# Shaping a minibinder against a TIGR01244 family phosphatase

The surface we followed lay across several loops and adjoining helices of a TIGR01244 family phosphatase from Euryhalocaulis. It offered prolines and other nonpolar side chains, exposed backbone, and a scattering of polar and charged groups. Covering it was a 68-residue binder with three helices.

The target sequence: MSDFRRLSDSFSASPQLAKADFQAARDQGFAMIINNRPDNEEPGQMSSAEARAETEAAGLAYESIPMEPGQVTPEMVAKMGACVENAGGPVLAYCRSGTRSTMLWALSQAGSGKMNAEQLSGAAQSAGYDLSPLKPQLEAMSAQAKS

The starting binder: SEEELAKFSLMFFLFAVWLEEDGAGIPLKDLSREEVREYMAEYPEKHGNPEHFEPFLEYYERYLEEQQ

Predicted complex (target, then binder):
């Protein structure tokens, strides 16, 4: 069974996708899959090249925004935001647990001013992801977007 | 300051993600201060690792108190 965790009408996060999940994403109406997992984090991990092939075979757009655990850049956040905005439908992003995908999404939304820290933290919590430790950063980005 | 708080919250969250997914596989809340210090020594410098763990640990403990 797929474990796609809805964060908004336009974005869901997931743990590592198995092969069957790519068709399930198509069947659930996703337009794009984003891979936030660097290659070779564990033995037997589906590579970015393999994930692209599976995604495109299912008829979905694919993007790779690899994020090493513990390392985030403004470029990753900007690319996540652009993908969500321009996908033409709901986006499904994954990493090992879905936490990195959720973090990048939340940072992108706070930075654009579309959602505030409470909305983002609440959406993540409802999906099973705890972003409360990140709230001060989300607040700072949201405040800057409004000024 | 508020900018320092935001930076520490980001560093704290990134460290917790690293610890659980790439490090020991243990949630940060399950570790003692001494264990956190030990894992911070393994945290790659490329992540902008703080040179002063005490303010980072103080932020973490404050966060836990606010969560009840």
């Amino acid at each position: 069974m797929s474990d796609f965790r809805r964060l908004s009408d336009s974005f869901s996060a997931s743990p590592q996708l198995a092969k069957a999940d790519f068709q399930a994403a198509r069947d659930q109406g996703f337009a794009m899959i984003i891979n936030n997992r660097p290659d070779n984090e564990e033995p037997g991990q589906m590579s970015s090249a393999e994930a692209r092939a599976e995604t495109e075979a299912a008829g979905l757009a694919y993007e790779s925004i690899p994020m090493e655990p513990g390392q985030v850049t403004p470029e990753m956040v900007a690319k996540m935001g652009a993908c969500v905005e321009n996908a033409g439908g709901p986006v499904l992003a994954y990493c090992r647990s879905g936490t990195r995908s959720t973090m990048l999404w939340a940072l992108s939304q706070a930075g654009s001013g579309k959602m505030n820290a409470e909305q983002l933290s609440g959406a993540a919590q409802s999906a099973g992801y705890d972003l409360s430790p990140l709230k001060p950063q989300l607040e700072a980005m949201s405040a800057q977007a409004k000024s | 300051s508020e900018e320092e708080l935001a930076k520490f919250s980001l560093m704290f969250f990134l460290f917790a993600v690293w610890l659980e997914e790439d490090g020991a596989g243990i949630p940060l809340k399950d570790l003692s201060r001494e264990e956190v210090r030990e894992y911070m020594a393994e945290y790659p410098e490329k992540h902008g690792n703080p040179e002063h763990f005490e303010p980072f640990l103080e932020y973490y403990e404050r966060y836990l108190e606010e969560q009840q």

Every structure and outcome here was computed, and no affinity was measured at the bench.

At the start, the binder's first helix laid L10, F13, L14 and V17 against the target, while its E21 reached the target's R96, S97 and R100. The second helix met the target's loop around G70, and the third covered the region from S132 to P136. In each round, a script mutated the best design so far, which we call the parent.

## Round 1: L14Y, W18F and K46R

We began with L14, a first-helix residue that rested against the target's G70, V72 and M103. The binder's W18 only grazed target P69 and G70, and its K46, in the second helix, brushed target Q71.

Predicted affinity fell sharply, and no reliable bound arrangement emerged. Tyrosine may have been too bulky and polar for the leucine's place, but three simultaneous mutations left the blame unassigned. The parent stayed.

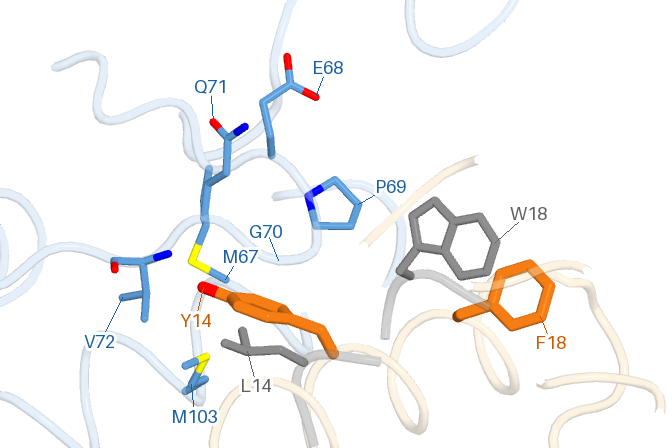
L14Y and W18F near target P69, G70, V72 and M103, with old side chains in gray, new ones in orange and target residues in blue. The close-ups each come from a single predicted structure, whose polar contacts are dashed; only those that persist from model to model count as bonds in the text.

## Round 2: A6S, S9V and Y63I

In the first helix, A6 lightly touched the target's P136, Q137 and A140, while S9 lay against target P136 and hydrogen-bonded to the backbone of Q137. Y63, in the third helix, covered target S132 and P133.

The variant scored far below the parent and could not be placed with confidence. Valine lacks serine's hydroxyl and isoleucine lacks tyrosine's flat ring, so either loss could have mattered. None of these mutations was kept.

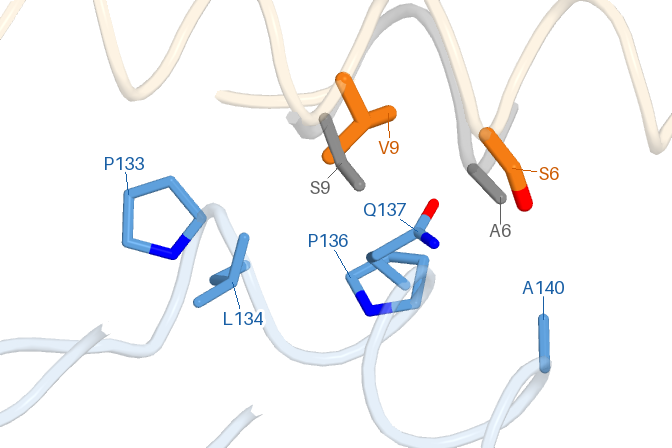
S9V and A6S beside target P133, L134, P136, Q137 and A140.

## Round 3: D22Y, P27D and P44V

Of these binder residues, only D22 in the first helix had a steady partner, the target's P69. P27 sat in a loop and P44 in the second helix.

This design was expected to be a much stronger binder, and it became the parent. Yet none of the new side chains held a steady target contact. Elsewhere, binder E21 traded its hydrogen bonds to target R96 and S97 for a salt bridge with R96. Binder Y43 settled against target G70, and binder Y59 lost its hydrogen bond to target P133.

Removing a charge beside a proline may have helped, as may removing a proline from a helix, but no mutation was tested alone.

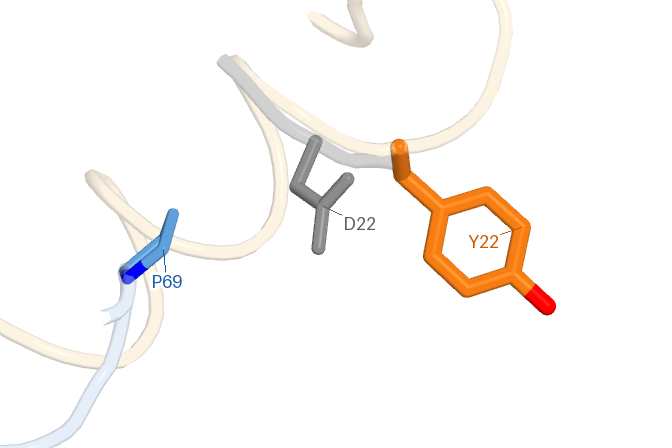
D22Y next to target P69.

## Round 4: A6H, E20W and E21Q

Next came a pair of first-helix glutamates. E20 formed a salt bridge with the target's R96. E21 paired with target R96 and R100 and leaned on P69, though it also sat near the like charge of target E41. A6 still made only glancing contact around target Q137.

Predicted affinity dropped steeply, with no dependable pose to inspect. Removing both negative charges opposite the arginines was a plausible cause, although the added bulk at positions 6 and 20 could also have interfered. The variant was discarded.

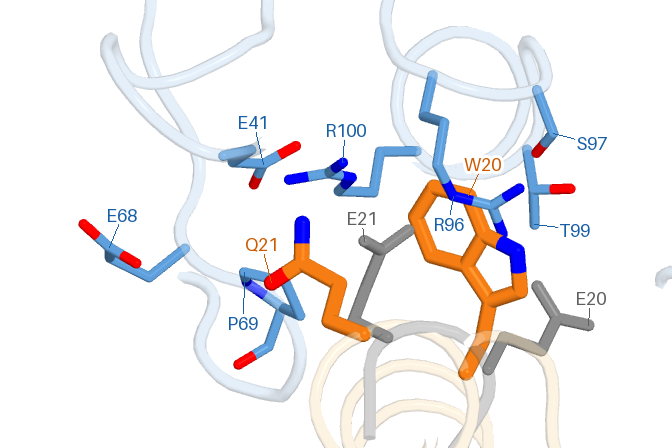
E21Q and E20W near target E41, P69, R96 and R100, with the variant laid onto the earlier design's pose.

## Round 5: E21V and H47Q

Here valine replaced the binder glutamate that bridged the target's R96 and R100. Glutamine replaced H47, a second-helix residue that skimmed target P69, G70 and Q71.

The pair scored below the parent and was dropped. V21 nestled against target E41 and P69, and Q47 hydrogen-bonded to target Q71. Binder E20 gained a hydrogen bond to target S97 and binder Y22 reached target P69, while binder L14 lost touch with Q71. The new contacts apparently did not repay the lost ones.

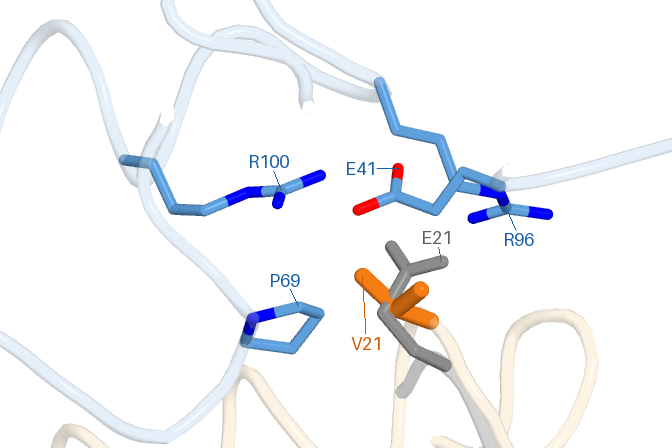
E21V among target E41, P69, R96 and R100.

## Round 6: E21V

This round changed only E21, with its salt bridges to the target's arginines and its awkward proximity to target E41.

The model again expected a weaker binder, so the parent stood. V21 lay against target E41 and P69, binder Y22 picked up target E68 and P69, and binder L14 slipped from target Q71. In this background, the salt bridges seemed to be worth more than relief from the charge repulsion.

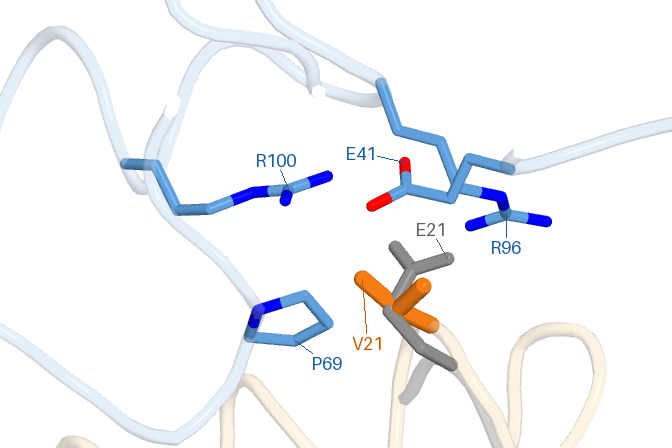
The single mutation E21V facing target E41, P69, R96 and R100.

## Round 7: V17T

V17, in the first helix, sat against the target's P69 and R100. Threonine has almost the same shape, with a hydroxyl in place of a methyl.

Predicted affinity fell. T17 hydrogen-bonded to the backbone of target G70 but lost the valine's packing, and binder H47 took over from L14 against target Q71. A partly buried hydroxyl must give up water, and the new bond probably did not cover that cost. Valine remained.

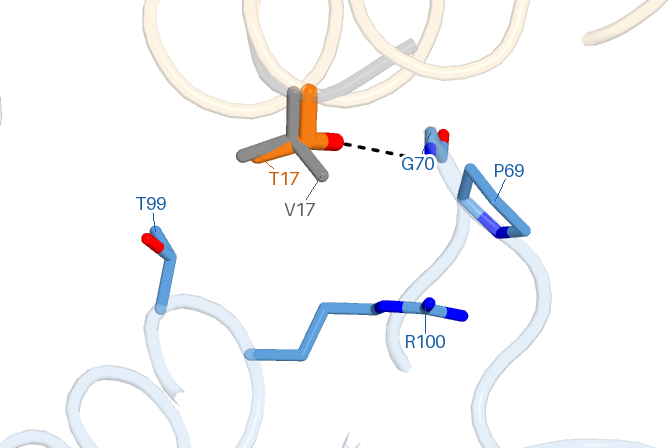
V17T with target P69, G70, T99 and R100.

## Round 8: L10V

Further back along that helix, L10 reached the target's V72, L134 and Q137. Valine kept the nonpolar character but was one carbon smaller.

It scored below the parent and was not retained. V10 still met target L134 and Q137 but fell short of V72, and binder A6 gained contact with Q137. Leucine's length seemed necessary to span this patch.

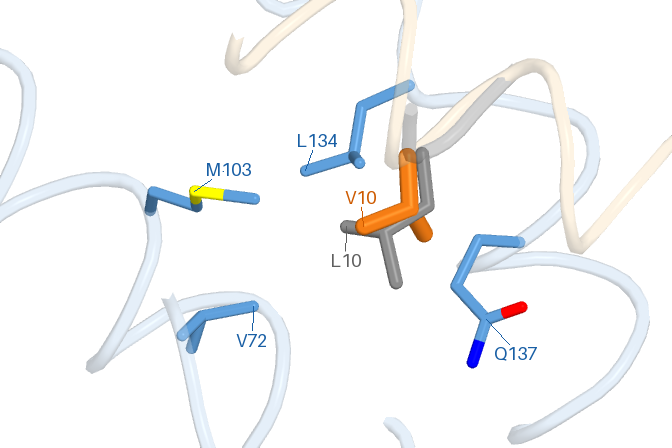
L10V beside target V72, M103, L134 and Q137.

## Round 9: V17T, E21V and N49I

Two familiar mutations returned, at V17, against the target's P69 and R100, and at E21, opposite target R96 and R100. They were joined by one at N49, a binder loop residue with no lasting target contact.

Predicted affinity fell a long way, and the parent was unchanged. T17 bonded to the target's G70 backbone and touched R100, V21 met target E41 and P69, and I49 found no partner. Binder E20 and Y22 added contacts, but binder L10 lost target V72 and L134. The two earlier penalties may have compounded, with an unknown contribution from N49I.

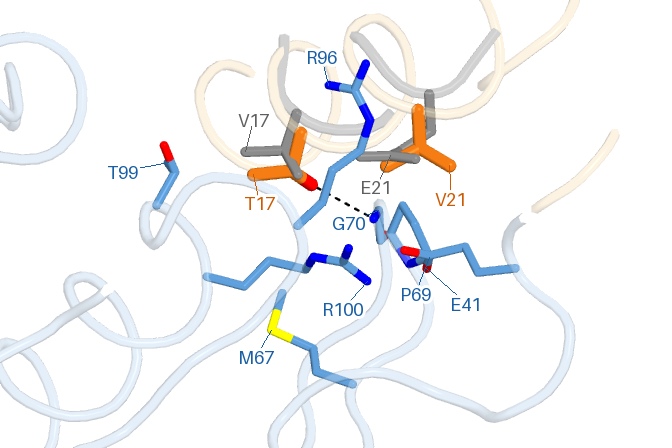
E21V and V17T near target E41, P69, G70, R96 and R100.

## Round 10: R33H

R33 belonged to the binder's second helix and had no steady contact with the target.

With histidine there, the design was expected to be a weaker binder, and arginine stayed. H33 made no steady contact either, so the interface offered no explanation. Histidine's lower helix propensity was one possibility.

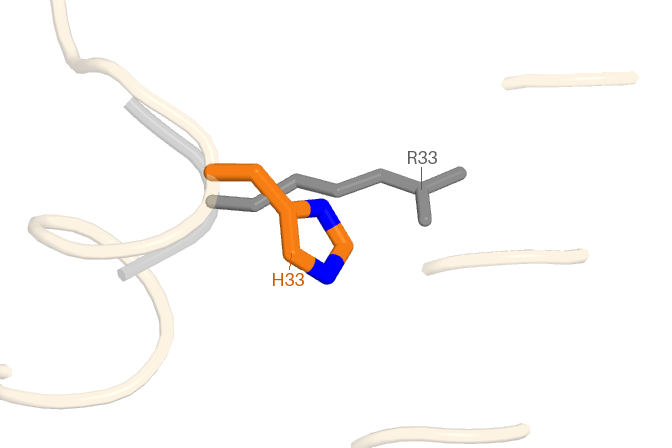
R33H, with no target residue close enough to be drawn.

## Round 11: E21V and F56I

Valine once more replaced E21, the partner of the target's R96 and R100. This time it came with a mutation at F56, a third-helix residue that did not steadily touch the target.

Predicted affinity rose, and both mutations passed into the new parent. V21 sat against target E41 and P69 as before, I56 stayed off the target, and binder L14 again lost target Q71. However, binder K29 gained a salt bridge with target D130, while binder Y59 regained its hydrogen bond to the target's P133 backbone and lay against P136.

Because E21V alone had scored below the same parent, F56I made the difference in this pairing. It may have repacked the binder so that its other residues sat better. Whether it would have helped without V21 went untested.

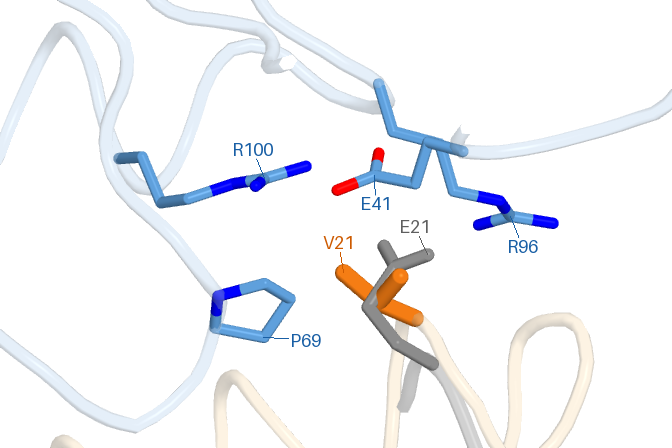
E21V set against target E41, P69, R96 and R100.

## Round 12: E20D

The binder's E20 lay along the target's R96 and formed a salt bridge with it. Aspartate offered the same charge on a shorter arm.

This variant scored below the parent and was set aside. D20 kept the salt bridge and added a hydrogen bond to target S97, but no longer lay along the arginine. That loss, or aspartate's poorer fit in helices, may have outweighed the extra bond.

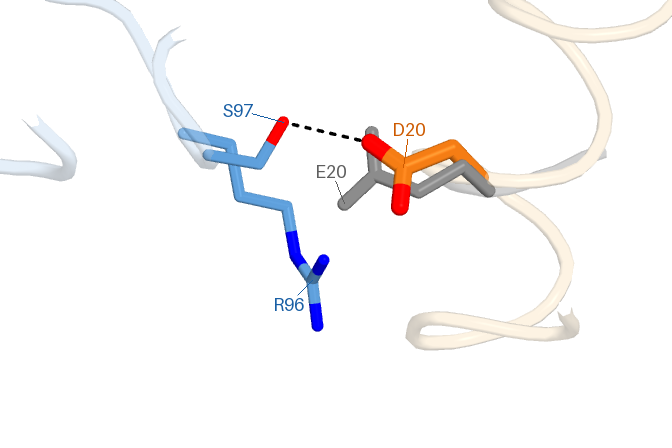
E20D beside target R96 and S97.

## Round 13: Y22I and Y43D

In the current parent, binder Y22 rested on the target's P69, and Y43, from the second helix, hydrogen-bonded to the backbone of target G70.

Replacing both sent predicted affinity far down and left no trustworthy pose. Isoleucine offered no ring to lay against the proline, and aspartate was probably too short to stand in for Y43. Their effects could not be separated, and both tyrosines stayed.

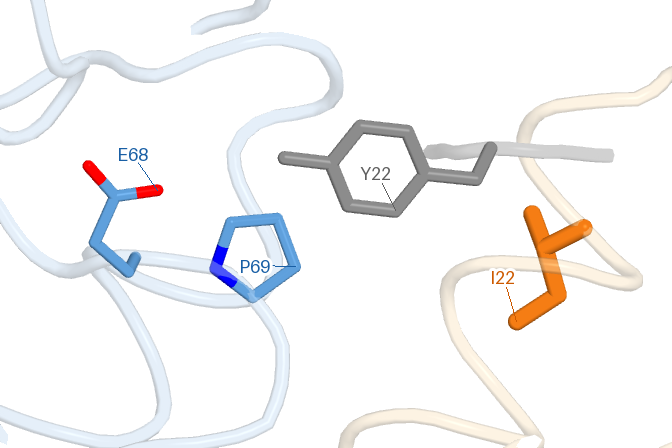
Y22I near target E68 and P69, with the variant laid onto the earlier design's pose.

## Round 14: A6R and Y22F

The binder's small A6 now sat against the target's Q137, and its Y22 against target P69. One mutation added a long, charged side chain, and the other removed a hydroxyl.

The model expected a far weaker binder and could not settle on its placement. Arginine may have crowded a close approach to the target, though a role for the tyrosine hydroxyl could not be excluded. Neither mutation went forward.

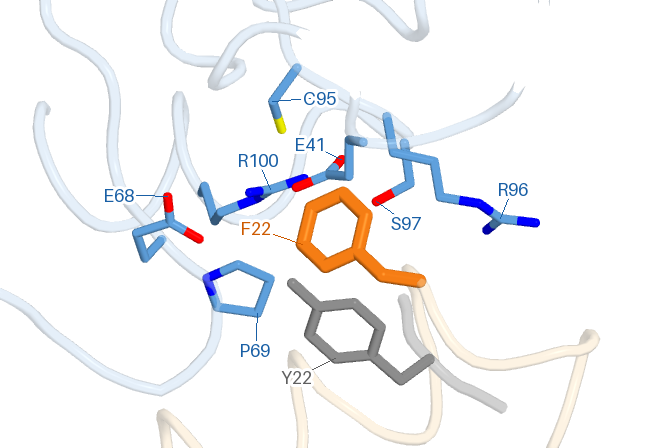
Y22F near target E68, P69, R96 and R100, with the variant laid onto the earlier design's pose.

## Round 15: Y63W

On the binder's third helix, Y63 hydrogen-bonded to the target's S132 and lay over S132 and P133.

Tryptophan scored above the parent and was carried forward. W63 kept the hydrogen bond to target S132 and the packing on P133. It gained no new partner, so the contacts alone did not explain the result, but a broader ring may have covered the proline better.

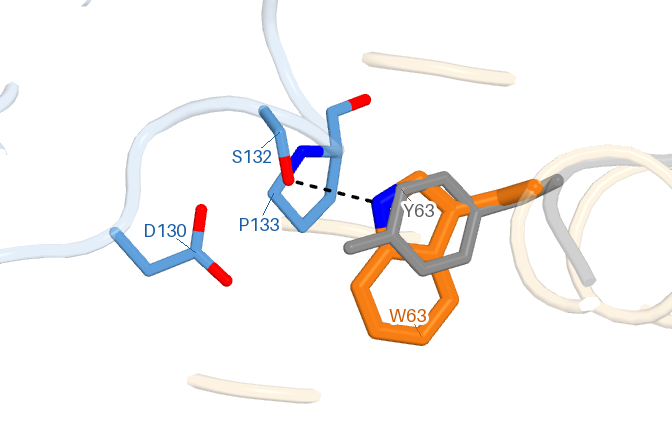
Y63W beside target D130, S132 and P133.

## Round 16: F13W, A24G and K29R

F13, in the first helix, fitted among the target's T99, M103, L131, P133 and L134. In the following binder loop, A24 grazed target R96 and K29 paired with target D130.

Predicted affinity fell heavily, and the variant was rejected. G24 and R29 preserved the old contacts, but W13 lost target L131 and binder Y59 lost its packing on target P133. This suggested that tryptophan was too large for the site, although glycine could also have loosened the loop.

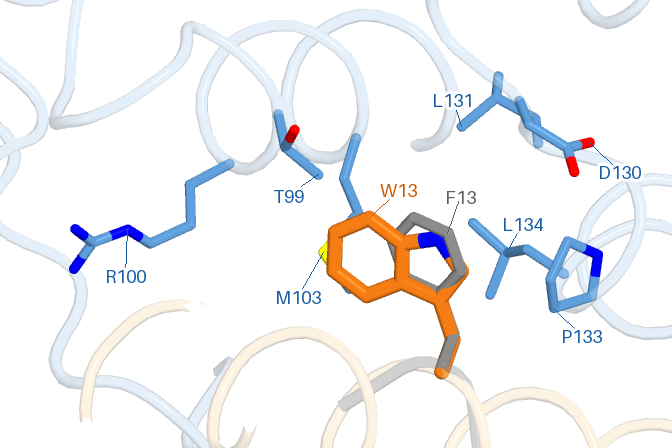
F13W among target T99, M103, L131, P133 and L134.

## Round 17: A24P and R62S

The binder's loop residue A24 had only that faint contact with the target's R96, and R62 in the third helix had no steady partner.

Predicted affinity was essentially unchanged, so the parent was retained. Neither new residue engaged the target. Binder E20 exchanged its salt bridge for a backbone hydrogen bond with target R96 and a hydrogen bond to target T99, apparently an even trade.

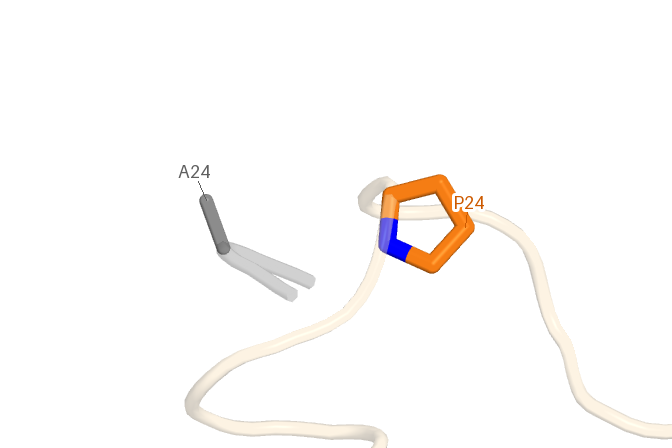
A24P, with the old binder laid onto the new pose and no target residue close enough to be drawn.

## Round 18: W63Q

The binder's W63 hydrogen-bonded to the target's S132 and covered P133. Glutamine could also donate a hydrogen bond, but had no ring.

It scored far below the parent, with no credible bound pose, and tryptophan stayed. Taken with tyrosine, tryptophan and the earlier isoleucine variant, this suggested that position 63 needed an aromatic face against the proline.

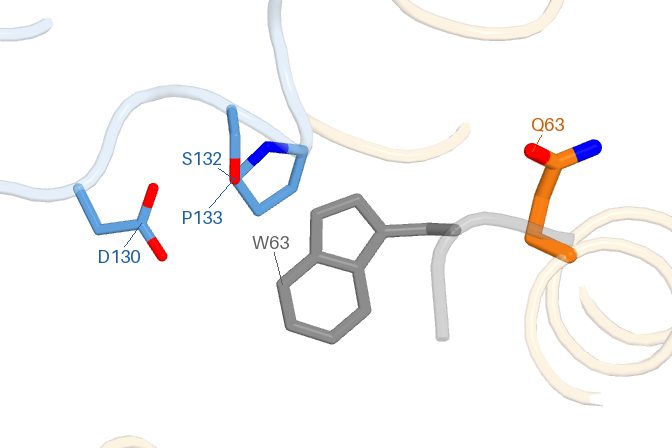
W63Q near target D130, S132 and P133, with the variant laid onto the earlier design's pose.

## What this target wanted

The best design came from round 15 and carried E21V, D22Y, P27D, P44V, F56I and Y63W. Its interface was confidently modelled, and it was expected to be a far stronger binder than the starting design.

The final binder: SEEELAKFSLMFFLFAVWLEVYGAGIDLKDLSREEVREYMAEYVEKHGNPEHFEPILEYYERWLEEQQ

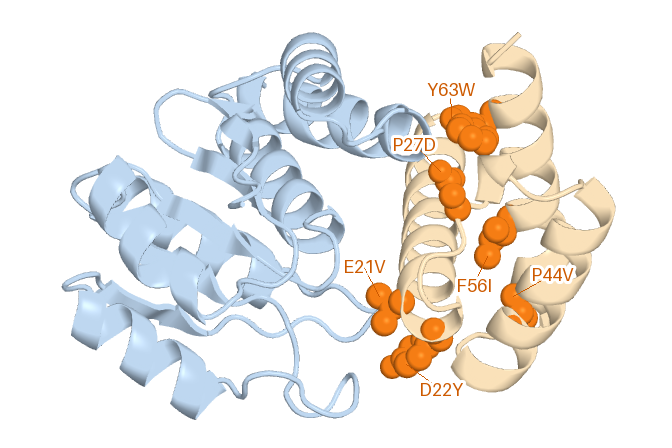
The whole final complex, with the target in pale blue, the binder in pale orange and the side chains that differ from the start as orange spheres.

The predictions favored a nonpolar stripe along the binder's first helix, with each side chain sized to its site. L10 spanned the target's V72 and L134, F13 and L14 met target M103, and V17 lay against target P69 and R100. Aromatic residues flanked the stripe, with binder Y22 on target P69, Y43 bonding to the target's G70 backbone, and Y59 and W63 over target P133. Position 63 did best with a large ring that could also hydrogen-bond to target S132.

Around the edge, the favored design kept small residues at binder positions 6 and 9, glutamate at 20 opposite target R96, and lysine at 29 opposite target D130. Valine at binder position 21 was favored only alongside I56, which showed that residues off the interface could matter too.

The predictions argued against shortening binder L10 or E20, making V17 polar, or removing the ring at 63. Less certainly, since these mutations came in groups, they also disfavored extra bulk at 6, 13 or 14 and replacing the tyrosines at 22 and 43. An added hydrogen bond did not make up for lost packing at either 17 or 20.